A nanobody against a BrnT family toxin, followed mutation by mutation

The target is a BrnT family toxin from bacteria, possibly one domain of a longer protein: MTPLQLRFVDNAFKHGVTEDEIWEVFLNRNLSCVIVLYRKSGAEKIYNALGASEAGRYLVIGFVKETERTYRVIHANDMKDFERKRFKKLRHKK
The starting nanobody, which serves as the first baseline: QVQLVESGGGLVQAGGSLRLSCAASGSIAGAVLMGWYRQAPGKQRELVAAIFLGTLTDYADSVKGRFTLSRDNAKNTVYLQMNSLKPEDTAVYYCNVPTRRDYWGQGTQVTVSS

The two are predicted to dock like this:
Amino acid sequence: MTPLQLRFVDNAFKHGVTEDEIWEVFLNRNLSCVIVLYRKSGAEKIYNALGASEAGRYLVIGFVKETERTYRVIHANDMKDFERKRFKKLRHKK
Amino acid sequence: QVQLVESGGGLVQAGGSLRLSCAASGSIAGAVLMGWYRQAPGKQRELVAAIFLGTLTDYADSVKGRFTLSRDNAKNTVYLQMNSLKPEDTAVYYCNVPTRRDYWGQGTQVTVSS
């Protein structure tokens, strides 16, 4: 029996975001994480998790469903200015 | 201390409903991804449903349309609403939070009588 898993492809790390930082966003200890649909390509949907690392680094983590039990992290980047503004709006709501 | 606590199990007649809760505490309290599993006597543990926060949900075919995941962000608690229960839903239900270490609760028993 396989638990739910995140699988990281090599490309996810090319922009200097570490695996630890990605896990910190998904642990969501500051309760700021928001998930949005980023893109739909045919039947595949790419989602972004917008959140912050423990050190306060604002990150965008792209992921897709790979199997019933596995989600694949495909990109991780620092938020661009427009993403930071959107993120603050979404956090501020409620 | 990291804890996952399942609750809400019990005995119910076929066609009935139960609502399970998974309360997370410690470093995993806000975790984005949570899964519900179940294990019937003599069977392997199987994935029932998974949720990313309150927006992305995924269900096993056997429960789709009958079970609904939801999340109460204020309480850091995920709920599994189980409707139209059948005897084959009888199992111990576990919640799981994937991290570098998998965290599992101790389970809550659901028994559906015919």
Every structure and every outcome below is computed, a model's prediction of binding rather than a laboratory measurement. Residues are numbered sequentially along each chain as shown.

The first mutant carried histidine in place of Val32 and methionine in place of Leu53. Val32, in CDR1, paired backbone to backbone with the target's Phe26 and lay against Phe26, Asn28, Cys33 and Ile35. Leu53, in CDR2, covered the target's Cys33, Val34 and Ile35. The double mutant is expected to be a far weaker binder, so the baseline stood. The model could not place it reliably, and no new contacts can be read. A likely reason is that polar histidine suits this largely nonpolar patch less well than valine, though the methionine may share the blame.

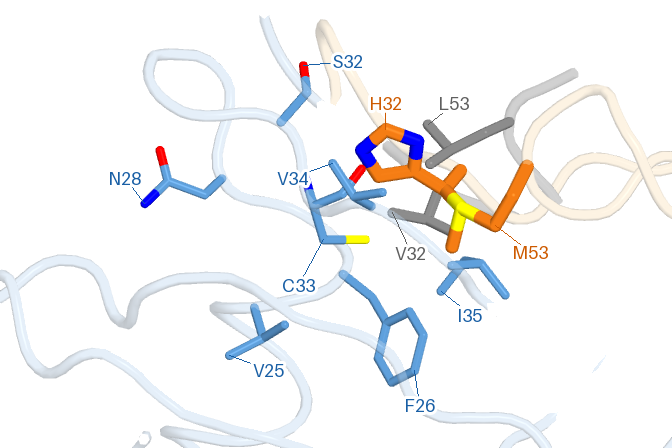
Close-up of histidine in place of Val32 and methionine in place of Leu53, old side chains gray and new ones orange, with the target's Phe26, Asn28, Cys33 and Ile35 in blue. Only one of the repeated predictions is pictured each time, with dashes for its possible hydrogen bonds; some don't hold up in repeat predictions, and the text doesn't count them.

The next mutant had phenylalanine in place of Thr55 and serine in place of Arg100. Thr55, in CDR2, only grazed the target's Ile35. Arg100, in CDR3, formed salt bridges with the target's Glu19 and Asp20 and rested on Trp23. This pair is predicted to be damaging, and neither mutation was kept. Phe55 did no more than graze Ile35, while Ser100 kept only a faint touch on Trp23. Leu53 also lost Val34. Serine has no charge to offer the two acids, which probably accounts for part of the loss.

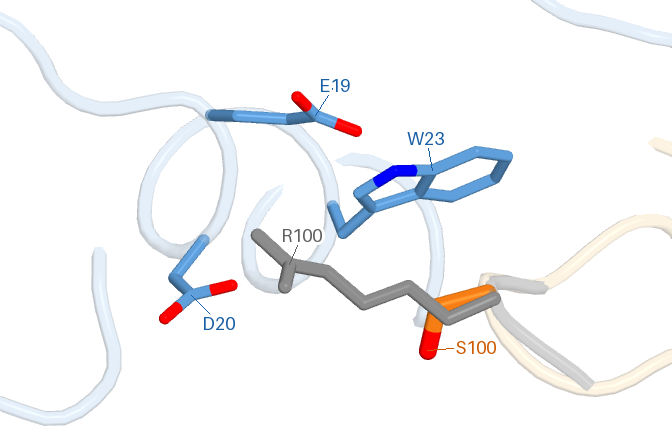
Close-up of serine in place of Arg100, with the target's Glu19, Asp20 and Trp23.

Asparagine in place of Gly30 was then combined with phenylalanine in place of Val32. Gly30, in CDR1, gave a backbone hydrogen bond to the target's Asn28; Val32 had the contacts already described. Compared with the baseline, the mutant is expected to be a weaker binder, and it was set aside. Asn30 kept the hydrogen bond and added contact with Asn28 and Leu31. Phe32 kept its backbone pairing but touched only Phe26 and Ile35, and nearby Leu47 and Leu53 each lost a contact. The larger ring perhaps fits less snugly than valine.

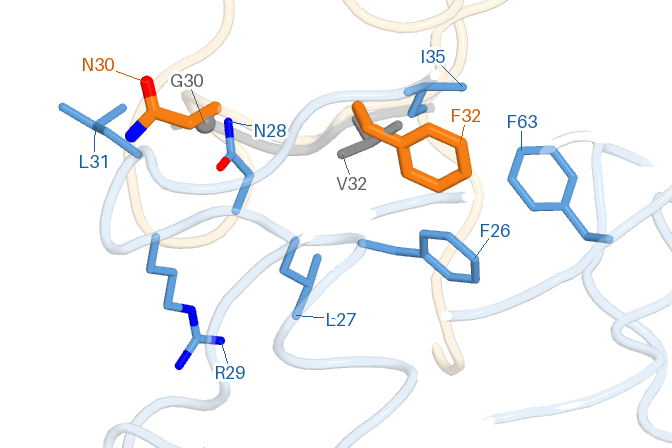
Close-up of phenylalanine in place of Val32 and asparagine in place of Gly30, with the target's Phe26, Asn28, Leu31 and Ile35.

Another mutant placed tryptophan at Ala50 and valine at Leu53, both in CDR2. Ala50 sat against the target's Leu4, and Leu53 against Cys33, Val34 and Ile35. The combination is predicted to be damaging, and the baseline was unchanged. Trp50 found no lasting contact, Val53 reached only Ile35, and the whole binder shifted. Asn96 gained a hydrogen bond to the target's Arg69, but the backbone pairings of Ala31 and Val32 with Leu27 and Phe26 disappeared. Tryptophan is much bulkier than alanine, which may have forced the shift.

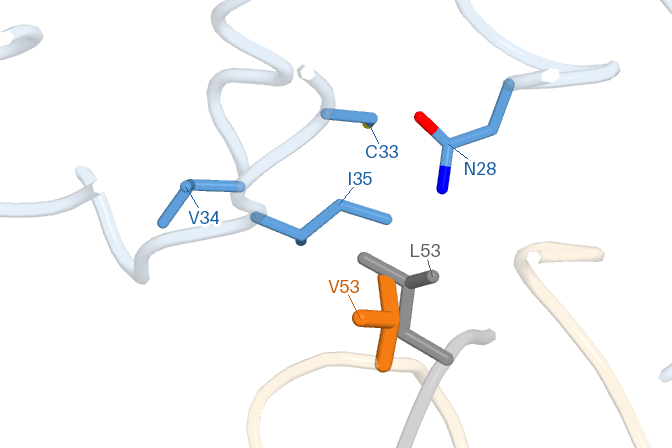
Close-up of valine in place of Leu53, with the target's Asn28, Cys33, Val34 and Ile35.

Glutamine in place of Met34 came together with asparagine in place of Arg100. Met34, in CDR1, made slight contact with the target's Leu4, while Arg100 held its salt bridges to Glu19 and Asp20. The double mutant is expected to be a weaker binder, and the baseline remained. Gln34 had no steady partner, and Asn100 just brushed Asp20 and Trp23. The binder's Asp58 also came close to the target's Glu68, a pairing of like charges. As with serine, the missing positive charge at position 100 is a plausible cause.

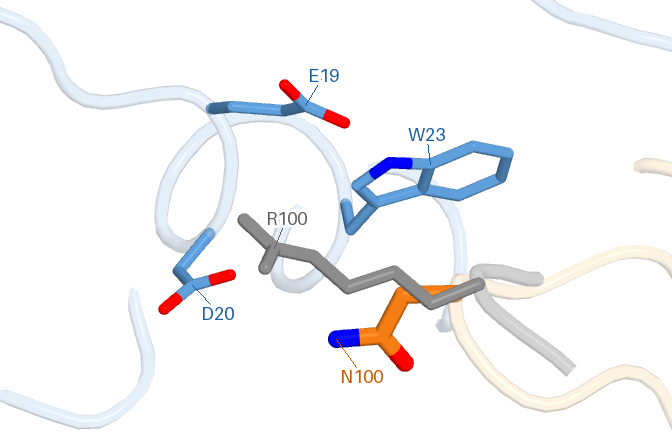
Close-up of asparagine in place of Arg100, with the target's Glu19, Asp20 and Trp23.

In the following mutant, leucine replaced both Ile28 and Ala31 in CDR1. Ile28 lightly touched the target's Leu27, and Ala31 paired with that same residue backbone to backbone. Together the mutations are predicted to be strongly damaging, and neither was carried forward. The model settled on no dependable arrangement. Leucine is larger than alanine, so crowding at position 31 is possible, but the contacts cannot confirm it.

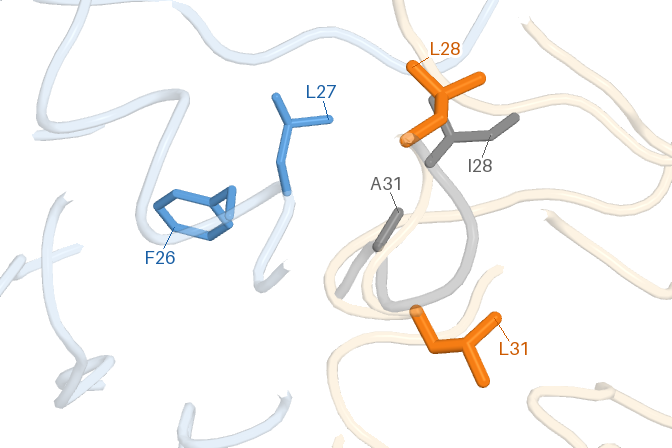
Close-up of leucine in place of Ala31 and of Ile28, laid onto the earlier design's pose, with the target's Phe26 and Leu27.

Positions 50 and 53 were changed again, now with leucine in place of Ala50 and phenylalanine in place of Leu53. Their old contacts were Leu4 for Ala50, and Cys33, Val34 and Ile35 for Leu53. The mutant is expected to be a weaker binder than the baseline, which was retained. Leu50 kept Leu4 and added Tyr71, yet Phe53 left all three of its former partners and lay along Lys94. Losing that nonpolar contact probably outweighed the gain at position 50.

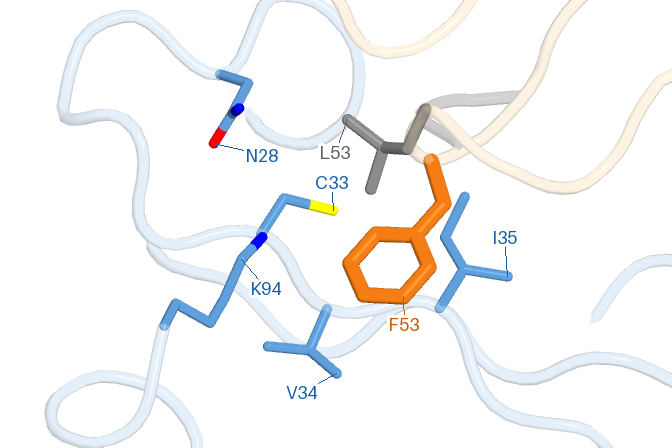
Close-up of phenylalanine in place of Leu53, with the target's Cys33, Val34, Ile35 and Lys94.

Aspartate in place of Phe52 was paired with methionine in place of Arg100. Phe52, in CDR2, rested on the target's Phe26, Phe63 and Tyr71; Arg100 bridged to Glu19 and Asp20. This mutant is predicted to be severely damaging, and the baseline stayed as it was. It had no reliable placement. A charged aspartate is a poor match for three aromatic rings, a likely contributor alongside the lost arginine.

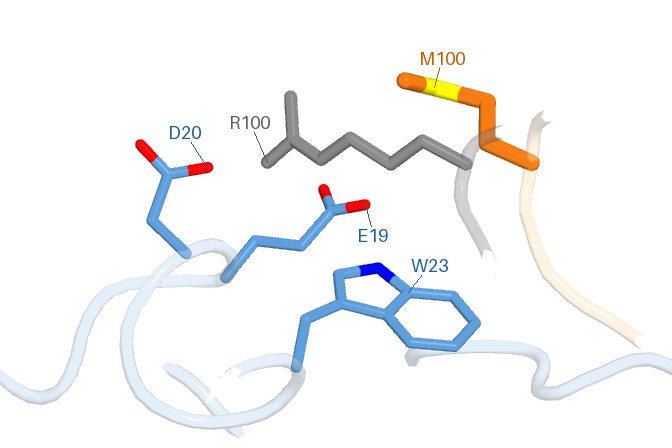
Close-up of methionine in place of Arg100, laid onto the earlier design's pose, with the target's Glu19, Asp20 and Trp23.

Next came tryptophan in place of Val32 with tyrosine in place of Asn96. Val32 still had its backbone pairing with Phe26 and its nonpolar neighbors, whereas Asn96, in CDR3, made only marginal contact with the target's Pro3 and Leu4. The outcome was a much weaker expected binder, and both mutations were dropped. No credible pose emerged. Two large rings replacing two smaller side chains may simply have been too much bulk.

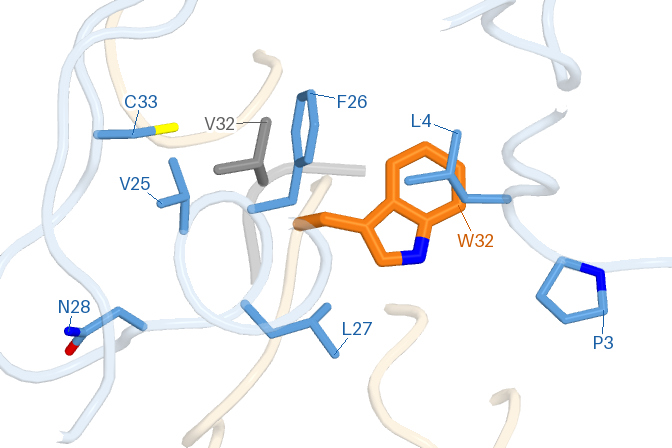
Close-up of tryptophan in place of Val32, with the target's Leu4, Phe26, Leu27, Asn28 and Cys33.

Isoleucine in place of Gly30 and asparagine in place of Met34 made up another CDR1 mutant. Gly30 supplied the backbone hydrogen bond to Asn28, and Met34 slightly touched Leu4. The pair is predicted to be strongly damaging, leaving the baseline in place. With no trustworthy pose, the contacts do not say which mutation did the harm.

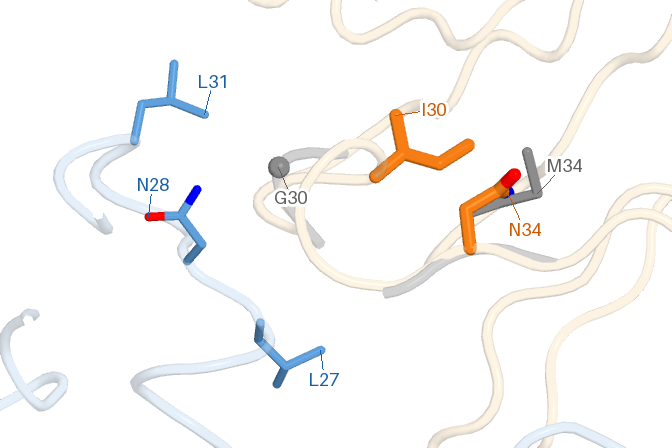
Close-up of isoleucine in place of Gly30 and asparagine in place of Met34, laid onto the earlier design's pose, with the target's Leu27, Asn28 and Leu31.

Serine then replaced both Gly30 and Phe52. The first had its backbone hydrogen bond to Asn28, the second its place against Phe26, Phe63 and Tyr71. The mutant is expected to be a far weaker binder, so neither serine was kept. Again the model offered no firm position. Serine is too small and polar to replace a phenylalanine among aromatic residues, which makes position 52 the likelier culprit.

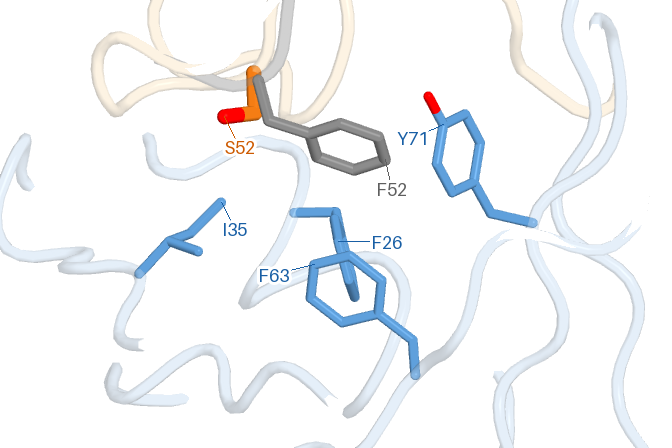
Close-up of serine in place of Phe52, laid onto the earlier design's pose, with the target's Phe26, Ile35, Phe63 and Tyr71.

Serine in place of Gly30 returned, this time with tyrosine in place of Pro98. Pro98, in CDR3, rested on the target's Leu4. The combination is predicted to be highly advantageous, and with both mutations it became the new baseline. Tyr98 covered Leu4 and Trp23, and Ser30 lay against Arg29. The binder shifted: the backbone pairings of Ala31 and Val32 were lost, but Val32 now met Leu4 and Leu27 as well as Phe26. Tyrosine's larger aromatic surface probably helped, though the two mutations were not separated.

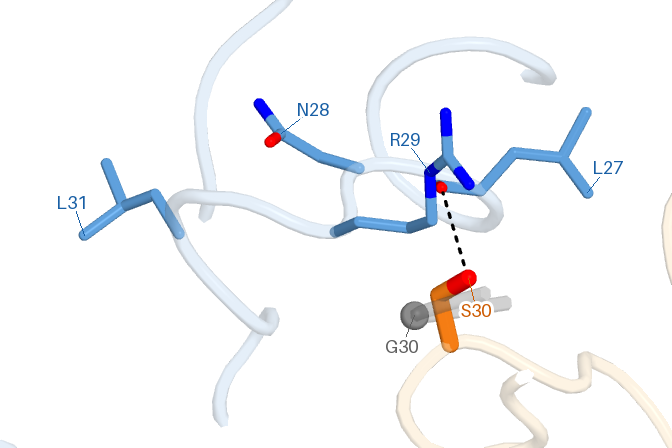
Close-up of serine in place of Gly30, with the target's Leu27, Asn28, Arg29 and Leu31.

On this baseline, tyrosine in place of Val32 was joined by alanine in place of Phe52. Val32 now touched Leu4, Phe26 and Leu27, and Phe52 touched Phe63 and Tyr71. The mutant is expected to be a far weaker binder, and the baseline held. It could not be placed with confidence. Alanine leaves little side chain to cover the target's rings, a probable part of the problem.

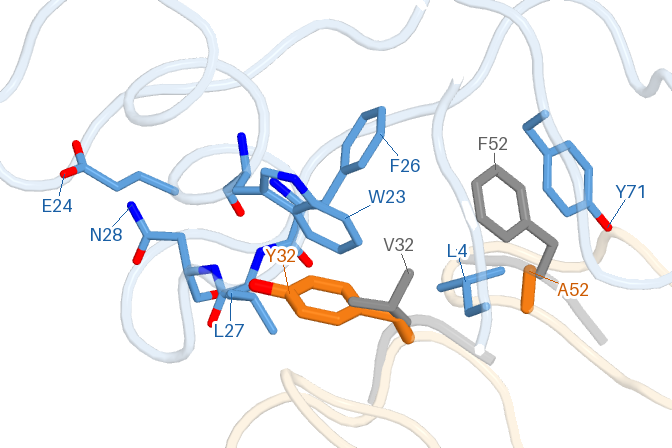
Close-up of tyrosine in place of Val32 and alanine in place of Phe52, laid onto the earlier design's pose, with the target's Leu4, Phe26, Leu27 and Tyr71.

A gentler pair put isoleucine at Val32 and valine at Leu53. In this baseline Leu53 covered Phe26, Cys33, Ile35 and Phe63. The pair is nevertheless predicted to be damaging, and it was not adopted. Ile32 added Trp23 to its contacts and Phe52 added Phe26, while Val53 lost only Phe63. The shorter valine may explain that loss, but the contacts as a whole do not account for the result.

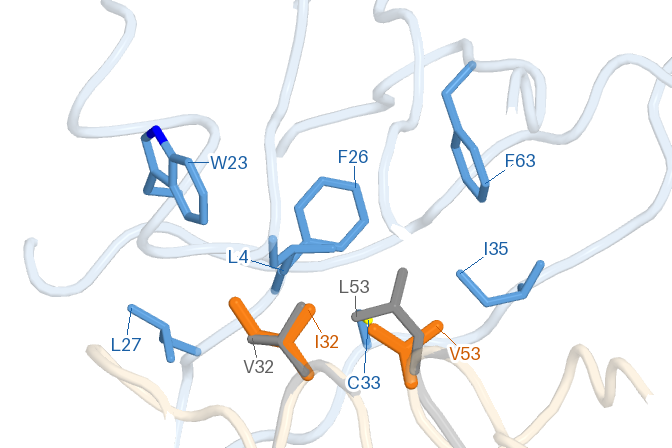
Close-up of isoleucine in place of Val32 and valine in place of Leu53, with the target's Leu4, Trp23, Phe26, Ile35 and Phe63.

Asparagine in place of Ser30 was tried with isoleucine in place of Leu53. Ser30 leaned on Arg29, and Leu53 had the four contacts just listed. Against the baseline, the mutant is expected to be a weaker binder, and both mutations were discarded. Asn30's side chain gained hydrogen bonds to the backbone of Asn28 and Arg29 and to Ser32. Ile53, however, kept only Phe26 and Ile35, and its different shape may fit less well than leucine.

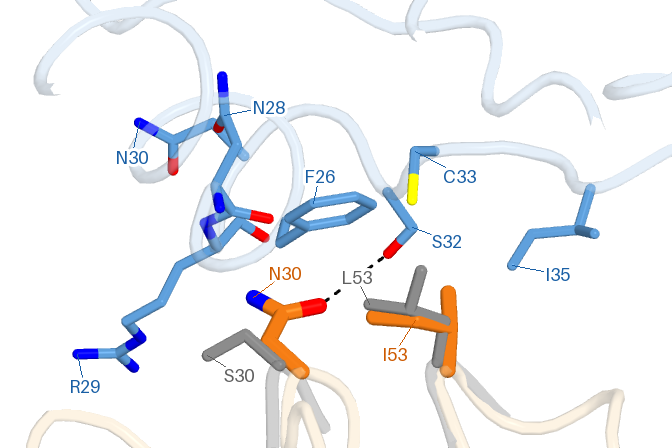
Close-up of isoleucine in place of Leu53 and asparagine in place of Ser30, with the target's Phe26, Asn28, Arg29, Ser32 and Ile35.

The next mutant had threonine in place of Val32 and glutamate in place of Arg100. Val32 touched Leu4, Phe26 and Leu27; Arg100, in its shifted position, bridged to the target's Glu54 and lay on Leu27. The pair is predicted to be advantageous, and both mutations entered the baseline. Thr32 kept Leu4, and its side chain hydrogen-bonded to the backbone of Phe26. Glu100 had only slight contact with Leu27 and Arg29. Tyr37 gained a hydrogen bond to the target's Glu68, though Tyr98 lost Trp23. Threonine is about valine's size but can hydrogen-bond, which may be the advantage.

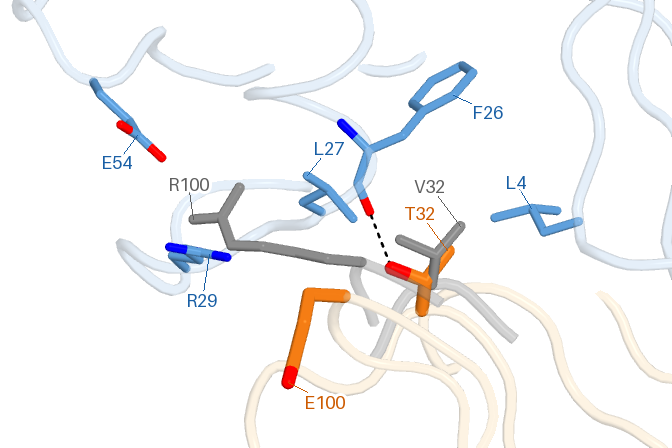
Close-up of threonine in place of Val32 and glutamate in place of Arg100, with the target's Leu4, Phe26, Leu27, Arg29 and Glu54.

Arginine in place of Ser30 and isoleucine in place of Thr32 followed. Ser30 now made only light contact with residues 27 to 29 and 31 of the target, and Thr32 had its hydrogen bond to Phe26. This mutant is expected to be a weaker binder, so the baseline kept its serine and threonine. Arg30 hydrogen-bonded to the backbone of Asn28 and Arg29, and Ile32 touched Leu4, Phe26 and Leu27. Isoleucine cannot replace threonine's side-chain hydrogen bond, a plausible cost.

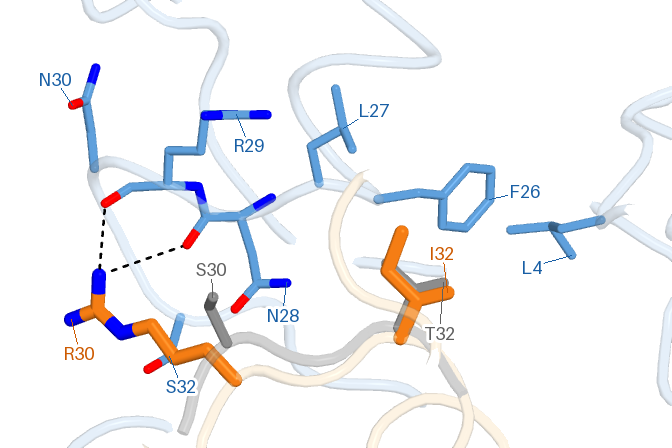
Close-up of isoleucine in place of Thr32 and arginine in place of Ser30, with the target's Leu4, Phe26, Leu27, Asn28 and Arg29.

Last, phenylalanine in place of Leu53 was combined with glutamate in place of Asn96. Leu53 lay against Phe26, Asn28 and Ile35, and Asn96 hydrogen-bonded to the target's Arg69. The mutant is predicted to be strongly damaging, and the baseline was unchanged. No reliable pose was found. Glutamate's charge should suit Arg69, so the contacts leave the result unexplained.

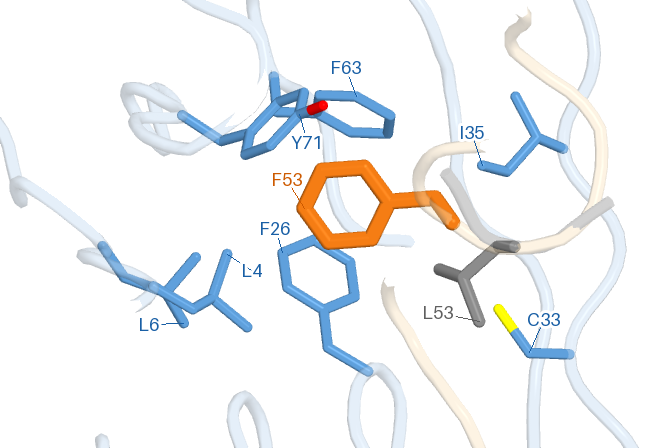
Close-up of phenylalanine in place of Leu53, laid onto the earlier design's pose, with the target's Phe26, Cys33, Ile35 and Phe63.

The best design overall is therefore the baseline with Ser30, Thr32, Tyr98 and Glu100, predicted to bind far more strongly than the starting nanobody: QVQLVESGGGLVQAGGSLRLSCAASGSIASATLMGWYRQAPGKQRELVAAIFLGTLTDYADSVKGRFTLSRDNAKNTVYLQMNSLKPEDTAVYYCNVYTERDYWGQGTQVTVSS

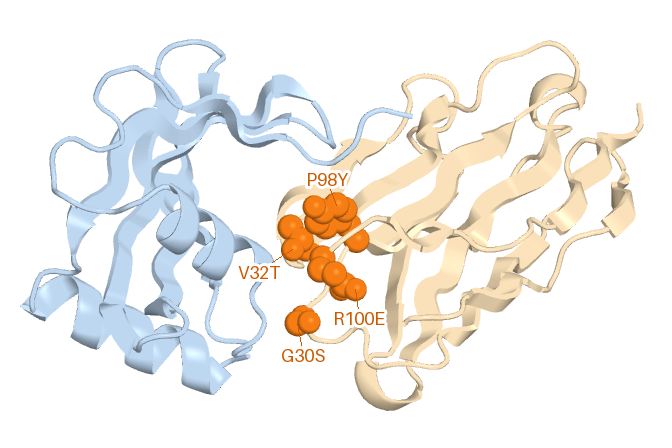
The whole final complex, target pale blue and binder pale orange, with the side chains that differ from the start shown as orange spheres.

What this target wants, as far as the predictions favor anything, begins with a nonpolar CDR2. Phe52 covers Phe26, Ile35, Phe63 and Tyr71, and every mutant that replaced it with a small or acidic residue did far worse. Leu53 sits beside it; methionine, valine, isoleucine and phenylalanine all appeared in losing mutants. Ala50 is best left small, since leucine and tryptophan there also lost. All these mutations had partners, so the blame is shared.

In CDR1, position 32 favors a compact side chain, and threonine, which can also hydrogen-bond to Phe26, was in the best design. Larger replacements lost each time, again in company. Serine at position 30 failed beside Ser52 but succeeded beside Tyr98, so its own worth is unsettled. In CDR3, an aromatic residue at position 98 appears useful against Leu4.

The polar rim calls for matched partners: Asp58 with Lys65, Asp102 and Asn96 with Arg69, and Tyr37 with Glu68 and Arg69. Position 100 depends on the pose. Arginine suited the acids in the starting pose, but glutamate was accepted after the shift, with little contact of its own. The predictions advise against polar or shrunken side chains in the nonpolar center, extra bulk at positions 32 and 50, and reading a new hydrogen bond as proof of a better binder.